The starting design was an antibody Fv modelled against an HNH endonuclease signature motif containing protein from Tateyamaria sp., with loops from both VH and VL resting on the target. Structures and outcomes alike were computed, and none was checked by experiment.

Target sequence: MVGKRAPTVERFWEKVEVTDSDSCWNWQASTNGAGYGMLWSPEYGRKILAHRFSFEVANGPLPPNSLVLHSCDNRACVNPNHLRIGTFKDNVADIGRVEARRCATT

Starting design: VH: QVQLVQSGAEVKKPGSSVKVSCKTSGGTSTYIDINWVRQAPGQGPEWMGRVSLYSGGANYAQKFQGRITITADKSTSTAYMELSSLTSEDTAIYYCARGGDGEPATDFAYWGQGTLVTVSS VL: QSVLTQPPSASGTPGQRVTISCSGSSSNIRLMGVNWYQHLPGTAPKLLMSSDDKRASGVPARFSGSKSGTSASLAISGLRSEDEADYYCASMDLFKVALVFGGGTKLTVL

Structure prediction before any mutation:
């Protein structure tokens, strides 16, 4: 009777190499052509960005016009501590001013 | 300057519902999460859930799933927390809280004044 | 029951250094670190520390924090009578998808 599909958050963590708080956590499943992790979402009926999902787990639901940027140079990383919110217009006063290229990697 | 102003204290009977409001003003952020935290007498704080004022998307703590609803009205910058099927264990001060502009949403720099909800027969 | 574990009380005399511990897990403190709040009776909680050791605006330097593994510590040096309060740790639990708090430590200044 417990054969129901596992929650999206449980399926997400199954695909992540979790290490320590300061290191990249690499997505272990499919990626898109740009190298970003992808996760099937029954809620949306499509694949969604894995790093965006991770950020929303840690920080809460985001507006649809927002982007989640890496502060590391690793597009497959889903460690929320390496992620920042941004906008298409780069509205740094409202959400924060974090470019994906800055990363404190070990 | 950021302010969070909550609705007044309420006295409720067991089995009823309560709806607490939290109006935010000030600040410069176009993205605001409102979090709800309660504290019962003699106990530590307890996170109940959160809502985005912009998108209306919400997350709930598992303990309250099924009897809590957290909503947002962007036009009035107000969040609401509704808790149903009240028992005496729900007697607590209910706070809304948010992060600072440009700061992590979960670092609660701003708190409402609190709303005492008393559940008694 | 609180997800994070704190001693229920702590005490010290003026001028002393007091530490308050917070024990969590690999799904919260280890991965996401800890925040600390001060709670005076009759007021809303006040953010003291974020990201383990970053003092919030206006918080005196005699407050400091640290994290090791699944545990965290708040230290108050040069203890003052105004430091008498309840102290709570908090963390984001990535697997529960929830903010989690400690049960609190009542600090008494003797």
């Amino acid at each position: 009777m417990v054969g129901k599909r596992a929650p999206t958050v449980e399926r997400f963590w199954e695909k992540v190499e979790v290490t320590d708080s300061d290191s990249c956590w690499n997505w272990q499943a499919s990626t898109n052509g740009a190298g970003y992790g992808m996760l099937w979402s029954p809620e949306y009926g499509r694949k969604i960005l894995a790093h965006r999902f991770s950020f929303e787990v840690a920080n809460g639901p985001l507006p649809p016009n927002s982007l989640v940027l890496h502060s590391c140079d690793n597009r497959a990383c889903v460690n929320p501590n390496h992620l920042r919110i941004g906008t298409f217009k780069d509205n740094v006063a409202d959400i924060g001013r974090v470019e994906a290229r800055r990363c404190a990697t070990t | 300057q950021v302010q969070l102003v909550q609705s007044g204290a309420e006295v409720k009977k067991p089995g009823s519902s309560v709806k607490v409001s939290c109006k935010t003003s000030g600040g410069t952020s176009t993205y605001i999460d409102i979090n709800w935290v309660r504290q019962a007498p003699g106990q530590g704080p307890e996170w109940m859930g959160r809502v985005s004022l912009y998108s209306g998307g919400a997350n709930y703590a598992q303990k309250f799933q099924g009897r809590i609803t957290i909503t947002a009205d962007k036009s009035t910058s107000t969040a609401y927390m509704e808790l149903s099927s009240l028992t005496s264990e729900d007697t607590a001060i209910y706070y809304c809280a948010r992060g600072g502009d440009g700061e992590p949403a979960t670092d609660f720099a701003y708190w409402g004044q609190g709303t005492l909800v008393t559940v008694s027969s | 029951q609180s997800v994070l574990t704190q001693p229920p009380s702590a005490s010290g005399t003026p001028g002393q250094r007091v530490t308050i511990s917070c024990s969590g897990s690999s799904s919260n403190i280890r991965l996401m670190g800890v925040n600390w709040y001060q709670h005076l009776p009759g007021t809303a909680p006040k953010l003291l520390m974020s990201s383990d050791d970053k003092r919030a605006s206006g918080v005196p330097a005699r407050f400091s924090g640290s994290k090791s593994g699944t545990s965290a510590s708040l230290a108050i040096s040069g203890l003052r009578s105004e430091d008498e309060a309840d102290y709570y740790c908090a963390s984001m639990d990535l697997f529960k998808v929830a903010l989690v708090f400690g049960g609190g430590t009542k600090l008494t200044v003797l």

Residues are numbered sequentially along each chain. VL L94 lay against target W13, W25, A58 and P80, with VL L31, M92, F95 and V97 covering nonpolar surface nearby. VH R50 hydrogen-bonded to the backbone of target E56 and V57, while VH Y31 and Y54 met the target loop around P63. Each step mutated the best design so far, called the template, and was compared with it.

The first step was VH Y54→R, and the predicted takeaway was that binding deteriorated sharply. Arginine still touched target P63, but VH Y31 lost its hydrogen bond to the target P61 backbone and its contact with L62. A long, positive side chain may have unsettled the neighbouring loop.

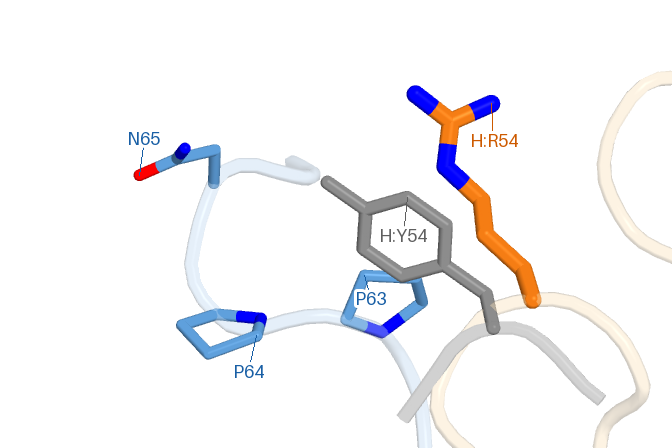
VH Y54→R beside target P63, P64 and N65, with the old side chain gray, the new one orange and target residues blue. These views use one predicted model apiece and draw its polar contacts as dashes; the discussion ignores those that don't recur across predictions.

VH N59→D with VL M92→L seemed, in the model, to hurt binding. The asparagine had only grazed target G60 and P61, whereas aspartate met V2 and P61 and formed a salt bridge with R5. Leucine kept methionine's contact with target A58. These contacts did not explain the decline, and neither mutation could be singled out.

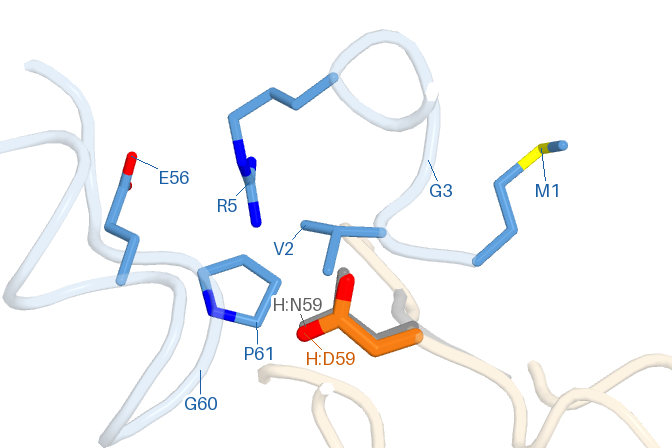
VH N59→D with target V2, R5, G60 and P61.

With VH N59→Y and VL L94→K, the binder was predicted to rank far below the template. It could not be placed on the target reliably, so no new contacts could be read. A charge among the target's tryptophans was a plausible cause, although the tyrosine may have contributed.

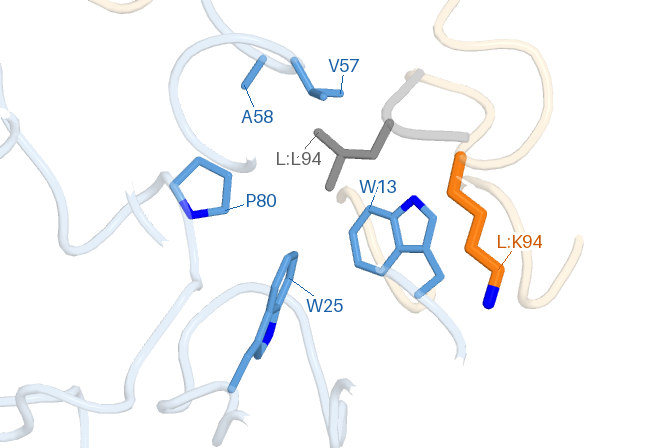
VL L94→K with target W13, W25, A58 and P80.

The variant carrying VH N59→I and VL L94→V was a much weaker predicted binder than the template, again without a dependable placement. Valine is nonpolar but shorter than leucine and branches nearer the backbone, so it may have filled the site poorly. The paired mutation left this uncertain.

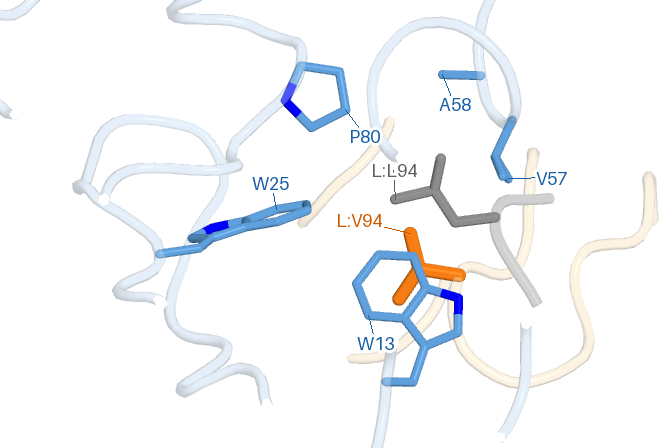
VL L94→V with target W13, W25, A58 and P80.

For VL L94→G alone, the computed result was a steep deterioration in binding. The backbone hydrogen bond to target W13 survived, but leucine's contacts with W13, W25, A58 and P80 vanished. The binder shifted, bringing VL L31 and M32 against target W13 and breaking the hydrogen bonds from VH Y31 and R50. The leucine side chain apparently held both chains in position.

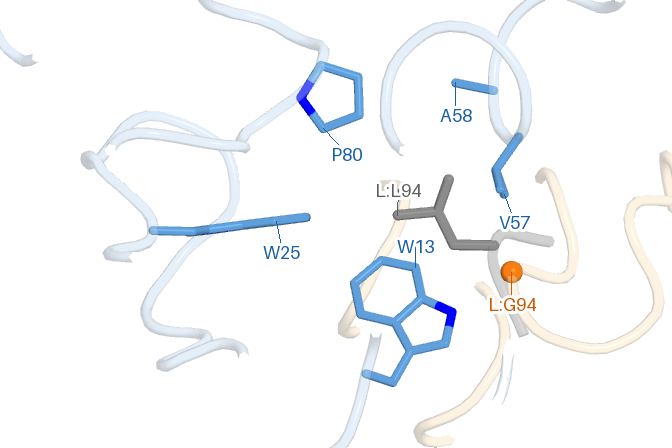
VL L94→G with target W13, W25, A58 and P80.

VL L94→T appeared to harm predicted binding severely, and no trustworthy complex emerged. Threonine is short and partly polar, presumably a poor match for aromatic rings. Every replacement tried here was consistent with a need for leucine's reach and nonpolar bulk.

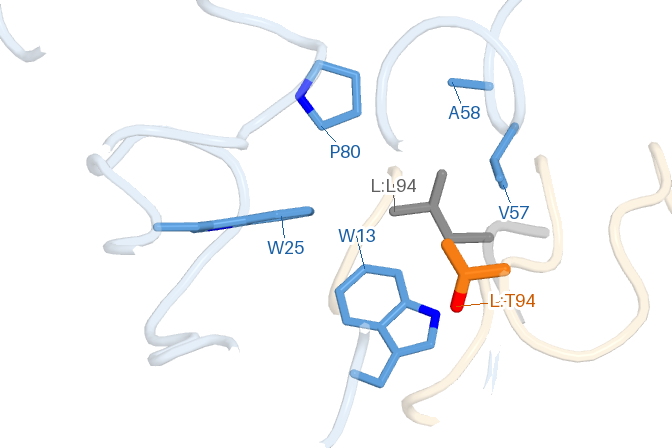
VL L94→T with target W13, W25, A58 and P80.

With VH Y54→L and VL R30→S, the binder was expected to rank alongside the template, which stayed in place. Leucine took over tyrosine's contact with target P63. Serine gave up arginine's hydrogen bond to the target T19 backbone and merely brushed S21. Unless the effects cancelled, neither the ring nor that bond mattered much.

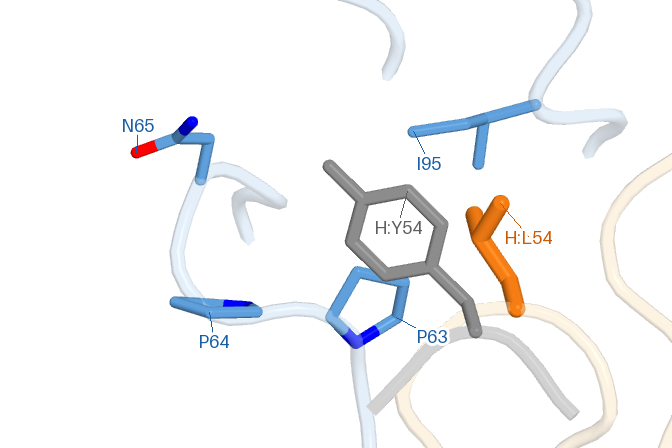
VH Y54→L with target P63, P64, N65 and I95.

The VH Y54→D and VL M92→L variant was modelled as a weaker binder than the template. The short aspartate scarcely reached target P63, while leucine still met A58. VH R50 also lost its bonds to the backbone of target E56 and V57, and VL V97 left target V9. VL M92→L had now appeared in two declining pairs, which made it suspect without proving it responsible.

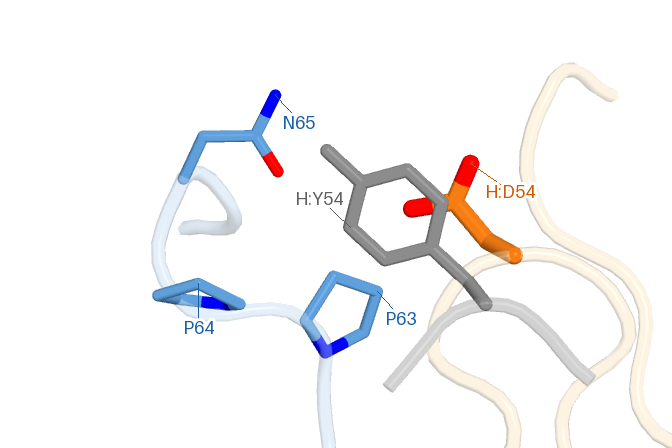
VH Y54→D with target P63, P64 and N65.

For VH Y31→F, the prediction was that binding improved. Removing the hydroxyl ended the hydrogen bond to the target P61 backbone, and the ring now lay against P63 and I85 instead of L62 and P63. A wholly nonpolar ring probably settled into this hydrophobic patch more readily. The variant became the template.

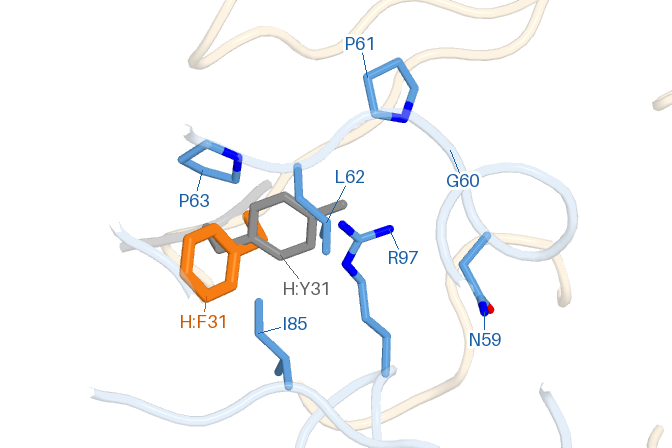
VH Y31→F with target P61, L62, P63 and I85.

VH T106→G looked detrimental to computed binding. Threonine had hydrogen-bonded to target R101, whereas glycine made no lasting contact. VH R50 gained contact with target N59, but VL L94 lost P80. The missing bond, or a more flexible loop, could have accounted for the decline.

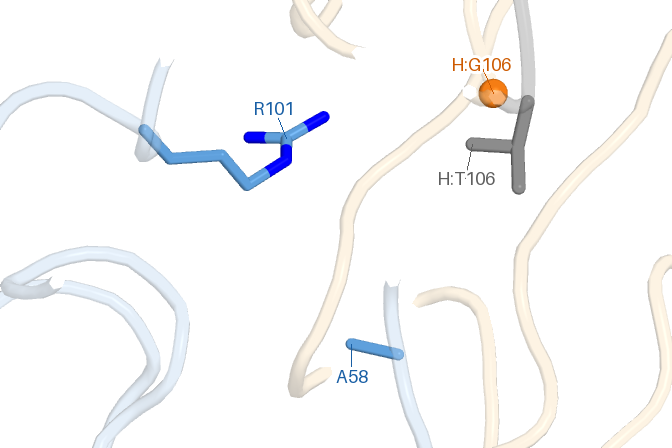
VH T106→G with target A58 and R101.

With VH D33→I and VH Y54→E, the binder was predicted to rank above the template. Isoleucine fitted against target G60 and P61, which aspartate had hardly touched. Glutamate met target P63, only skimmed by tyrosine in this template, and VH F31 gained target F55. Replacing a charge with hydrocarbon beside a proline plausibly helped, though neither mutation was tested alone. Both were carried forward in the new template.

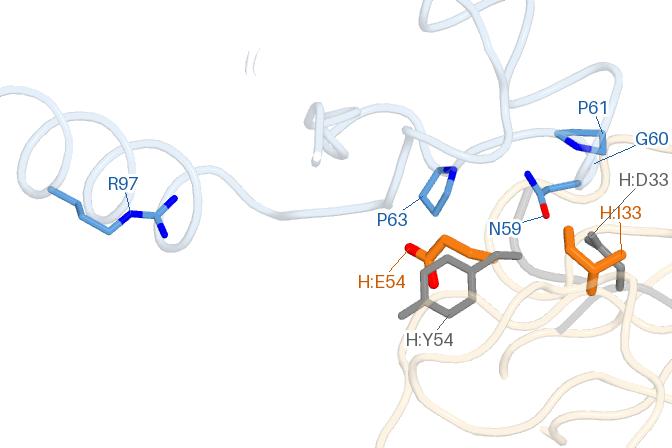
VH D33→I and VH Y54→E with target N59, G60, P61 and P63.

The VH E54→L and VL F95→Y variant was about equal to the template in predicted binding and was not adopted. Leucine preserved the contact with target P63, suggesting that glutamate's charge was unnecessary. Tyrosine lay against target W13 as phenylalanine had, its hydroxyl adding no evident interaction.

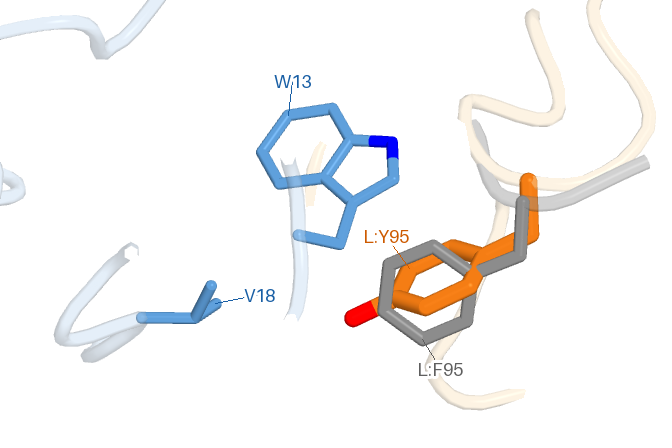
VL F95→Y with target W13 and V18.

For VH E54→Q with VL L31→M, modelled binding held steady, and the template was retained. Glutamine still met target P63. Methionine kept leucine's contacts with target V18 and W25 and the backbone hydrogen bond to N81, and also reached W13. One nonpolar side chain apparently served as well as the other.

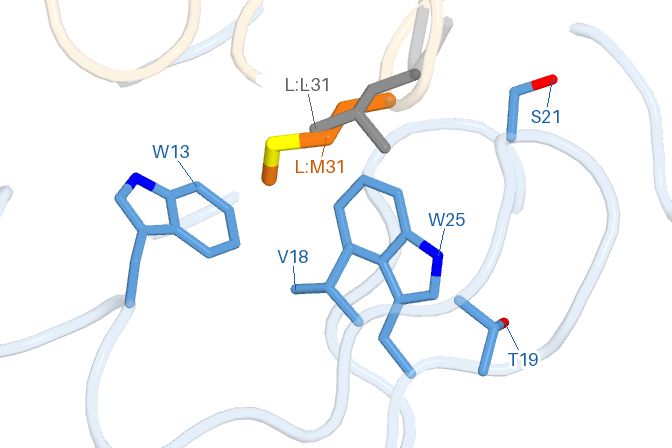
VL L31→M with target W13, V18 and W25.

VL L31→E seemed, by the calculation, to hurt binding greatly. Glutamate retained leucine's contacts and added a hydrogen bond to the target S21 backbone, while VL R30 lost its bond to target T19. The likely cost was stripping water from a carboxylate beside target V18 and W25, which the new bond could not repay.

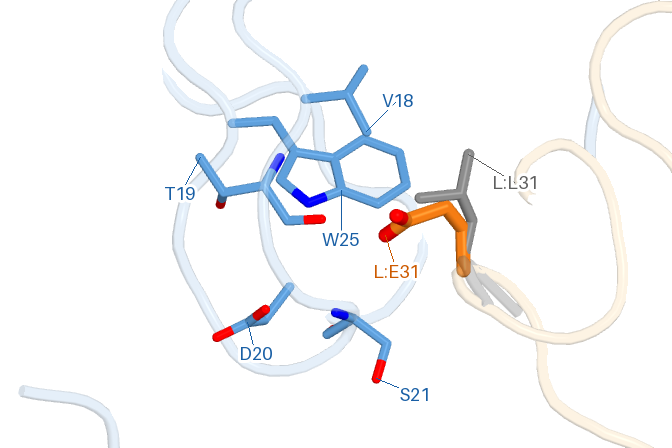
VL L31→E with target V18, T19, S21 and W25.

With VL R30→G, the binder's expected rank was level with the template, so the mutation was not kept. Glycine lost the hydrogen bond to the target T19 backbone and only grazed S21. As the serine variant had suggested, that bond appeared dispensable.

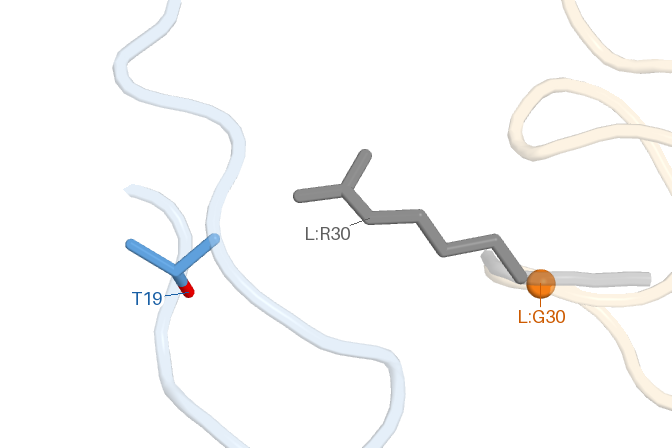
VL R30→G with target T19.

The best design therefore carried VH Y31→F, D33→I and Y54→E, with VL unchanged. Its predicted binding was far better than that of the starting design, and its interface was modelled with confidence.

Final design: VH: QVQLVQSGAEVKKPGSSVKVSCKTSGGTSTFIIINWVRQAPGQGPEWMGRVSLESGGANYAQKFQGRITITADKSTSTAYMELSSLTSEDTAIYYCARGGDGEPATDFAYWGQGTLVTVSS VL: QSVLTQPPSASGTPGQRVTISCSGSSSNIRLMGVNWYQHLPGTAPKLLMSSDDKRASGVPARFSGSKSGTSASLAISGLRSEDEADYYCASMDLFKVALVFGGGTKLTVL

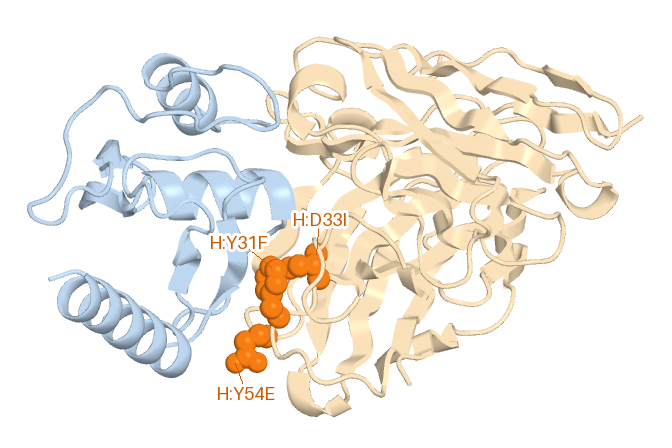
The whole final complex, with the target pale blue, the binder pale orange and side chains differing from the start as orange spheres.

The predictions favored nonpolar contact with two regions of this target. Around target W13, V18, W25, A58 and P80, they favored leucine at VL 94, leucine or methionine at VL 31, and an aromatic ring at VL 95. Around target F55, G60 to P63 and I85, they favored phenylalanine at VH 31 and, on the evidence of a paired mutation, isoleucine at VH 33. VH R50, never varied, bonded to the target backbone from E56 to A58, and threonine was preferred to glycine at VH 106.

VH 54 accommodated tyrosine, glutamate, glutamine or leucine near target P63, and VL 30 tolerated small residues. The predictions argued against arginine at VH 54, glutamate at VL 31 and any shortening of VL L94. They argued less conclusively against lysine at VL 94, leucine at VL 92, aspartate at VH 54 and replacements of VH N59. Overall, a close nonpolar fit appeared to count for more than an added hydrogen bond or salt bridge.